Nanobody recognition of a DUF4406 domain-containing protein

The target is a DUF4406 domain-containing protein, or possibly one domain of it.

Target sequence: MATVKHNCTYVSGPMSGLEDFNHPAFNAKAAELRAAGEEVINPAEFDAEIGPDQSWDTYLRRDLILLAQHCNKIVLLPGWQSSIGARLELHVAEQLGMTVVYPTGETVHHRPAGAVKLAQHREVFA

Starting nanobody (VHH) sequence: QVQLQESGGGLVQAGGSLRLSCAASGNNFRVILMGWYRQAPGKEREFVASINRRGSPYYADSVKGRFTISRDNAKNTVYLQMNSLKPEDTAVYYCAVLVLFLTRPLLIKTYWGQGTQVTVSS

The two are predicted to dock like this:
């Protein structure tokens, strides 16, 4: 069984309601990060794999799998605060101890949620 | 494992044209995205163009209108048609290919070509 590595940077931000689903902004950030040598997960690039007629939850399920399985860092695009999906992805990244980079360049390092919070965790997911 | 075969570089006069190609080969993988980056001496590597599996291109502002990216999914090959070349386009051009390996768990990796020199003389 191959060892799973969390070595990718995830690009997160608003898509719904924006021109071209904001793909240019996602693609520009991904290109910048790759030029700097990072391995990047850009969800806009994976939309071509499942087609344009999918429900919102189908895209979110795919994106959460990519984030959780491959990433140790999330980079947020401008406008992330108004995006339900981006805020959810950020919450997951924080709980999993990822590095978070905000549009300002501010970088915050997290640790995974500890066992001391188990009762609160069950309440959220019950 | 994926192998990349790049071709098409060389020396050309300003205003001229070149066409780069990059073919990906290997087993049990899917190509998600193909594109080019370039690096001039003393400069950081910069993005040039990319194209997704549906053929939707994305270009850096510095090349938009002059370069055209395309791909042949049957051959897993990407092409960059470079027109109206300028001396500032002189660089080593690297093919970049984002690959999804169909394994358990799925593996995602970007493969980089060895680079091909493009030199545009004034």
């Amino acid at each position: 069984m191959a060892t799973v590595k969390h070595n990718c940077t995830y690009v997160s931000g608003p898509m719904s309601g924006l021109e071209d689903f904001n793909h240019p902004a996602f693609n520009a950030k991904a290109a910048e990060l790759r030029a700097a040598g990072e391995e990047v997960i850009n969800p806009a690039e994976f939309d071509a794999e499942i087609g344009p007629d999918q429900s919102w939850d189908t895209y979110l399920r795919r994106d959460l799998i990519l984030l959780a399985q491959h990433c140790n860092k999330i980079v947020l695009l401008p406008g992330w605060q108004s995006s339900i999906g981006a805020r959810l992805e950020l919450h997951v990244a924080e709980q999993l101890g990822m590095t978070v980079v905000y549009p300002t360049g501010e970088t915050v390092h997290h640790r995974p949620a500890g066992a001391v919070k188990l009762a609160q965790h069950r309440e959220v997911f019950a | 494992q994926v192998q990349l075969q790049e071709s098409g570089g060389g020396l050309v006069q300003a205003g001229g044209s070149l066409r780069l190609s990059c073919a990906a080969s290997g087993n049990n993988f899917r190509v998600i995205l193909m594109g080019w980056y370039r690096q001039a001496p003393g400069k950081e590597r910069e993005f040039v163009a990319s194209i997704n599996r549906r053929g939707s291109p994305y270009y850096a502002d510095s090349v938009k209108g002059r370069f055209t990216i395309s791909r042949d999914n049957a051959k897993n090959t990407v092409y960059l048609q470079m027109n109206s070349l300028k001396p500032e386009d002189t660089a080593v051009y690297y093919c970049a290919v984002l690959v999804l390996f169909l394994t358990r768990p799925l593996l995602i990796k970007t493969y980089w070509g060895q680079g091909t020199q493009v030199t545009v003389s004034s």

The site is largely helical. It offers small nonpolar side chains at A28, A31 and A35, a hydrophobic patch around I41 and F46, and charges at R34, E39, E45 and E49. The nanobody meets it with its three CDR loops and part of its framework.

Every structure and outcome here is a computed view of the interface, not a laboratory measurement. Each round mutates the binder, starting from the best design so far, and is judged against that design.

1. L33->D alters a CDR1 leucine that rests against target E45. Predicted affinity falls sharply, and the mutation is dropped. The variant cannot be placed reliably on the target, plausibly because a carboxylate here repels E45.

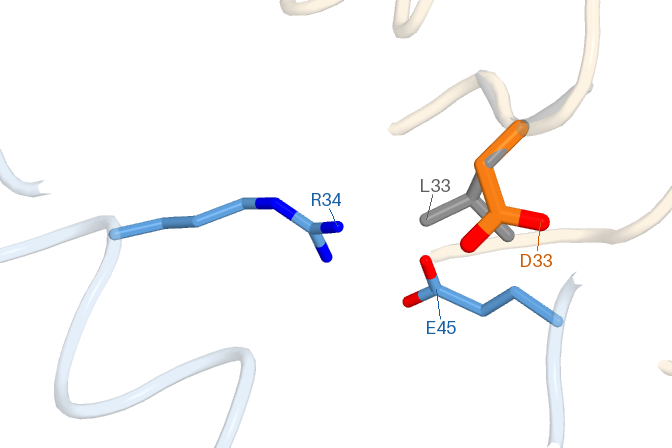
L33->D overlaid on the earlier pose near target R34 and E45, with the old side chain gray, the new one orange and target residues blue. Only one of the repeated predictions is pictured each time, with dashes for its possible hydrogen bonds; the discussion ignores those that don't recur across predictions.

2. L100->R replaces a CDR3 leucine with no lasting target contact. The computed binding verdict is worse, so leucine stays. The arginine lies against target F46, while binder I32 loses contact with target E49. A charge beside a hydrophobic patch, without a salt bridge, may cost more than it returns.

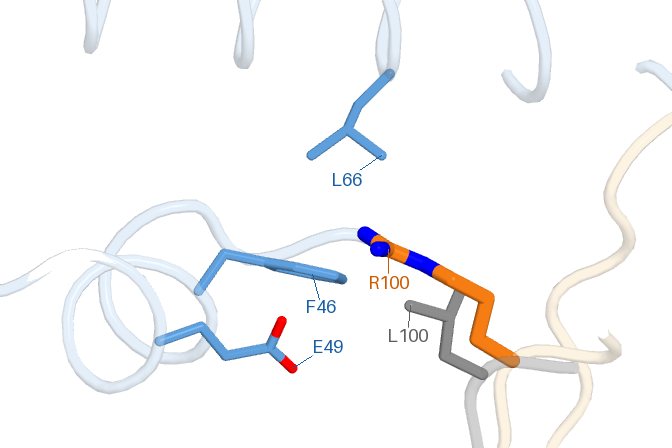
L100->R with target F46, E49 and L66.

3. Y58->H, L106->F and I108->T come together. In CDR2, Y58 contacts target N27 and A28; in CDR3, L106 grazes target H70 and I108 sits against I41, F46 and H70. Severe impairment is predicted, and none is kept. No dependable binding geometry emerges. Polar threonine may suit the hydrophobic patch poorly, but its effect is not isolated.

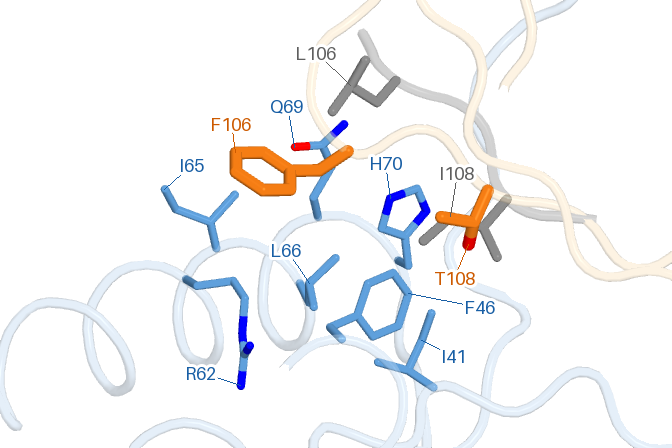
I108->T and L106->F with target I41, F46, I65, L66 and H70.

4. L98->P changes a CDR3 residue that brushes target R34, E39, V40 and E45. Modelled affinity decreases, and leucine is retained. Proline presses on R34, while binder I32 loses target E49 and binder I108 loses target F46. These distant losses suggest that its constrained backbone shifts the fit.

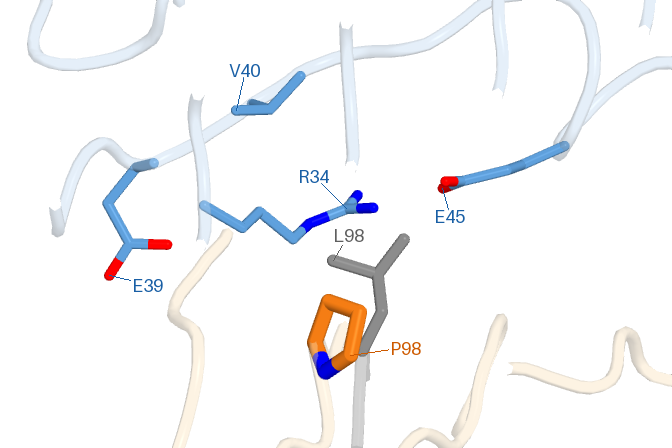
L98->P with target R34, E39, V40 and E45.

5. I32->L moves the branch point of a CDR1 side chain lying against target E45 and E49. Binding is predicted to worsen, so isoleucine stays. Leucine keeps E49 but trades E45 for F46, suggesting that shape matters here beyond hydrophobicity.

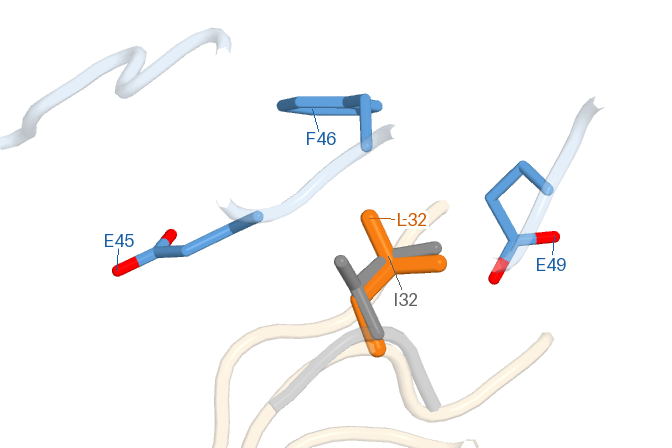
I32->L with target E45, F46 and E49.

6. Y58->F removes the hydroxyl from a residue that covers target N27 and A28 and hydrogen-bonds to the A28 backbone. The prediction is an improvement, and F58 is carried forward. The ring keeps its packing, although the hydrogen bond disappears, as does the contact of binder P105 with target V4. The bond may not have repaid the cost of stripping water from the hydroxyl.

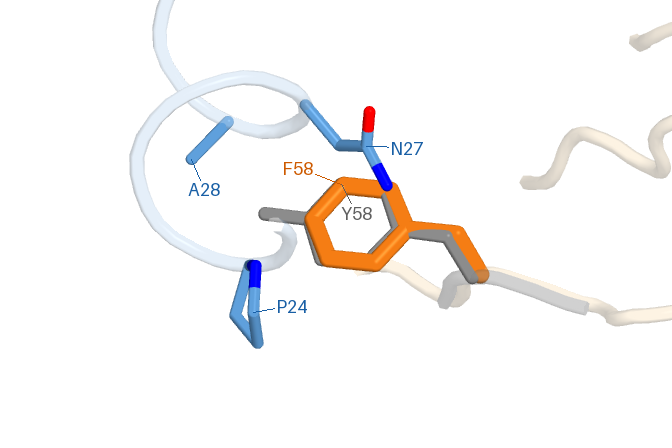
Y58->F with target P24, N27 and A28.

7. F101->Y adds a hydroxyl to a CDR3 ring with no persistent target partner. Expected affinity decreases, and phenylalanine remains. Tyrosine finds no partner either, so the contacts do not explain the result.

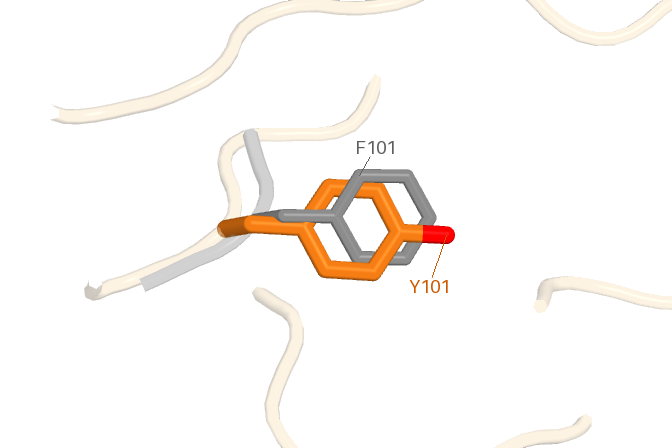
F101->Y, with no target residue near enough to draw.

8. R30->S, L107->G and T110->N are combined. In CDR1, R30 forms a salt bridge with target E49; in CDR3, L107 has no regular contact and T110 hydrogen-bonds to target E39. The computed verdict is much worse, and the set is discarded. Asparagine preserves the bonding to E39 and glycine skims target H70, but serine loses E49 and binder R54 loses its hydrogen bond to target A48. The missing salt bridge is a plausible but unproven cause.

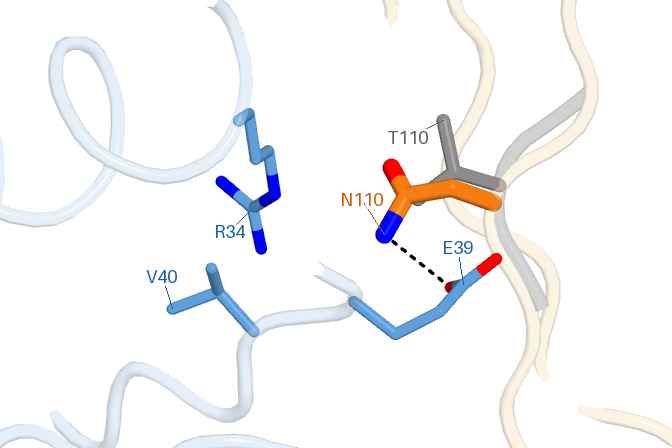
T110->N with target R34, E39 and V40.

9. N52->D, R54->Y and T110->L alter CDR2 residues resting on target A48, where R54 also bonds to the backbone, and the threonine bonded to target E39. A large impairment is predicted, and none is retained. Aspartate disengages, tyrosine keeps only the packing, and leucine meets target R34 while its backbone still bonds to E39. Binder K109 gains a salt bridge to E39, but binder L33 loses target E45. Making CDR2 more negative near an acidic surface may contribute.

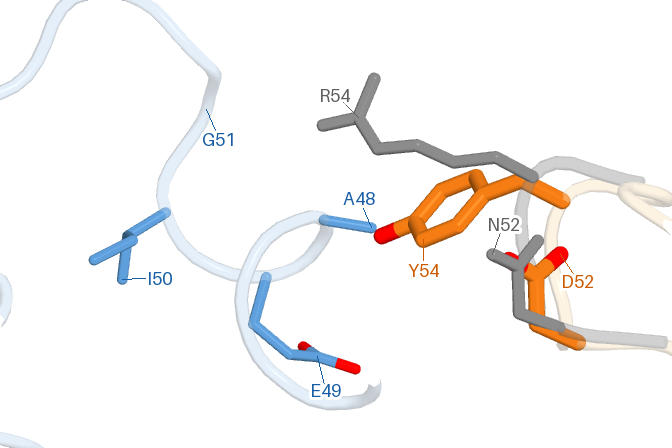
R54->Y and N52->D with target A48, E49, I50 and G51.

10. F58->P replaces the ring covering target N27 and A28. Predicted affinity drops steeply, so F58 stays. Proline only grazes N27, probably lacking the reach to cover this surface, and it may also strain the binder's backbone.

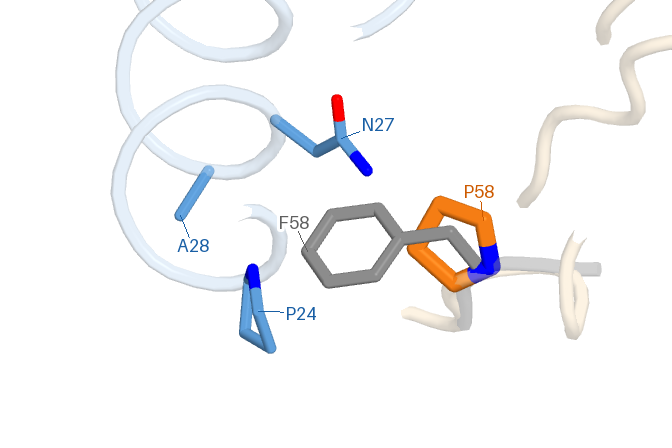
F58->P with target P24, N27 and A28.

11. R53->Y, L98->V and T110->H arrive together. R53 in CDR2 packs and forms a salt bridge with target E49, L98 brushes target R34, E39 and E45, and T110 bonds to E39. Modelled binding improves, and all three are carried forward. Tyrosine rests on E49 without the charge pairing, valine lightly touches R34 and E45, and histidine lies against target E39 and V40, bonding to the V40 backbone. Elsewhere, binder R30 gains packing on target E49, binder I108 reaches target L66, and the binder's L106 backbone bonds to target Q69. The fit appears closer, though no single mutation can be credited.

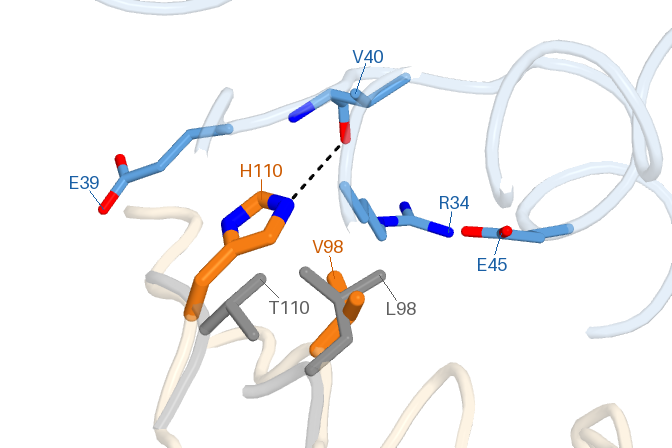
T110->H and L98->V with target R34, E39, V40 and E45.

12. L33->Q, R54->S and F58->M change the residues contacting, respectively, target E45, A48, and N27 with A28. The prediction is severe impairment, and the set is dropped. The complex has no reliable modelled arrangement. Disturbing several supports at once may be responsible, but their shares cannot be separated.

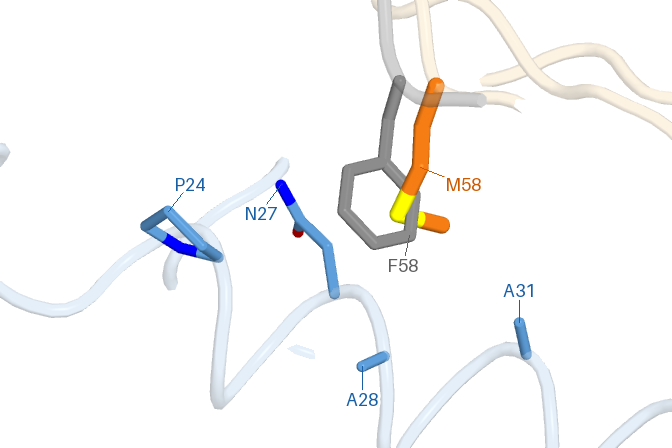
F58->M with target P24, N27, A28 and A31.

13. F58->Y restores the hydroxyl to the ring on target N27 and A28. Computed affinity decreases, and phenylalanine is kept. Tyrosine covers the same residues without its earlier hydrogen bond, supporting the inference that the hydroxyl is a burden here.

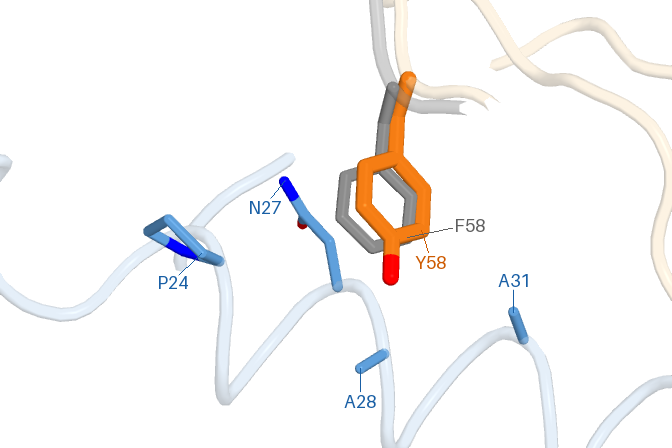
F58->Y with target P24, N27, A28 and A31.

14. H110->R replaces the histidine that lies on target E39 and V40 and bonds to the V40 backbone. The predicted verdict is far worse, so histidine stays. No trustworthy placement is found. Although E39 offers an opposite charge, arginine may be too long for the space or be repelled by target R34.

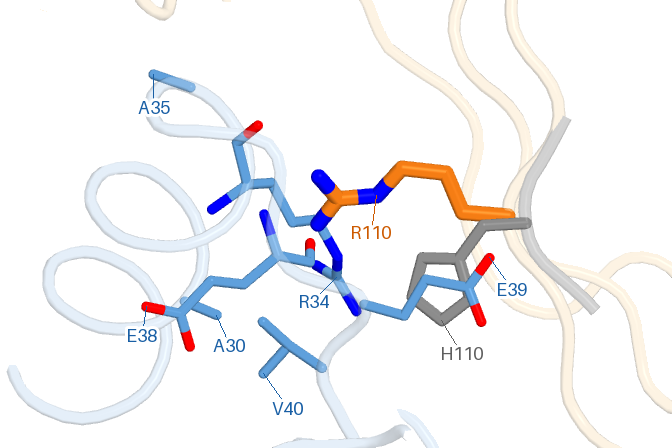
H110->R overlaid on the earlier pose near target R34, E38, E39 and V40.

15. F58->S exchanges the ring on target N27 and A28 for a small polar side chain. A large impairment is expected, and F58 remains. Serine makes only glancing contact with N27. As with proline, lost packing is the likely cause.

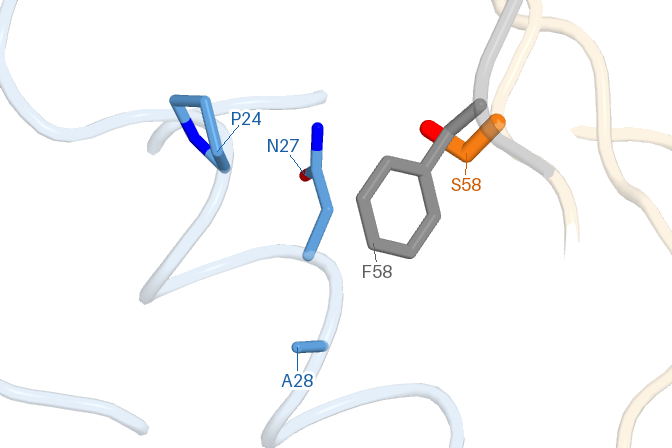
F58->S with target P24, N27 and A28.

16. V98->I enlarges a side chain in light contact with target R34 and E45. Modelled affinity decreases greatly, and valine is retained. Isoleucine presses on R34 and leaves E45, as proline did. Leucine is equally large and was accommodated earlier, so shape may matter more than volume.

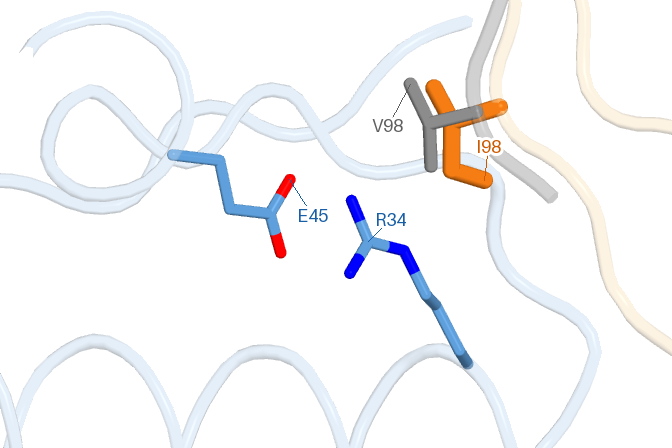
V98->I with target R34 and E45.

17. L100->R again replaces the CDR3 leucine, which still lacks a stable target contact. Predicted binding improves, and the mutation is kept. Arginine now forms a salt bridge with target E49, and binder L106 gains packing on target I65. In round 2, binder R53 was already paired with E49; its replacement may have made room for R100, although other positions have changed too.

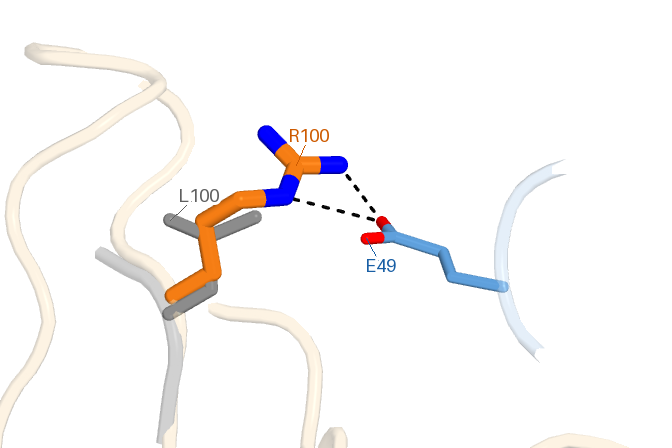
L100->R with target E49.

The best design overall comes from round 17 and carries R53->Y, Y58->F, L98->V, L100->R and T110->H. It is predicted to bind far better than the start, and its interface is modelled with confidence.

Final sequence: QVQLQESGGGLVQAGGSLRLSCAASGNNFRVILMGWYRQAPGKEREFVASINYRGSPFYADSVKGRFTISRDNAKNTVYLQMNSLKPEDTAVYYCAVVVRFLTRPLLIKHYWGQGTQVTVSS

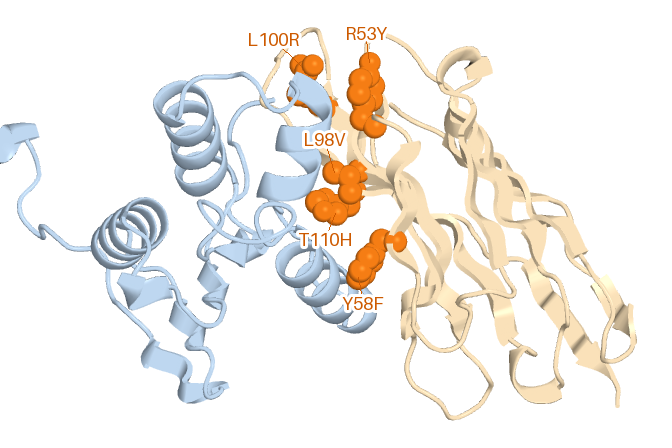
The final complex, with the target pale blue, the binder pale orange and side chains that differ from the start as orange spheres.

The predictions favor a binder that combines closely fitted packing with well-placed positive charge. Target N27 and A28 are best covered by phenylalanine at binder position 58, ahead of tyrosine and far ahead of serine or proline. Target E49 takes salt bridges from binder R30 and R100, with Y53 alongside. Aliphatic I32 and L33 of the binder lie against target E45, while binder N52 and R54 hold target A48.

In CDR3, the favored design sets hydrophobic L106 and I108 against the target patch of I41, F46, I65 and L66, a compact valine at 98, and histidine at 110 beside target E39 and V40. The framework aromatics Y37 and F47 cover target A31, R34 and A35, though neither is varied.

The predictions disfavor an acid at binder position 33, leucine at 32, proline or isoleucine at 98, tyrosine at 101 and arginine at 110. Added positive charge appears to help only when it can reach an available partner, so the same mutation can fare differently once other residues change.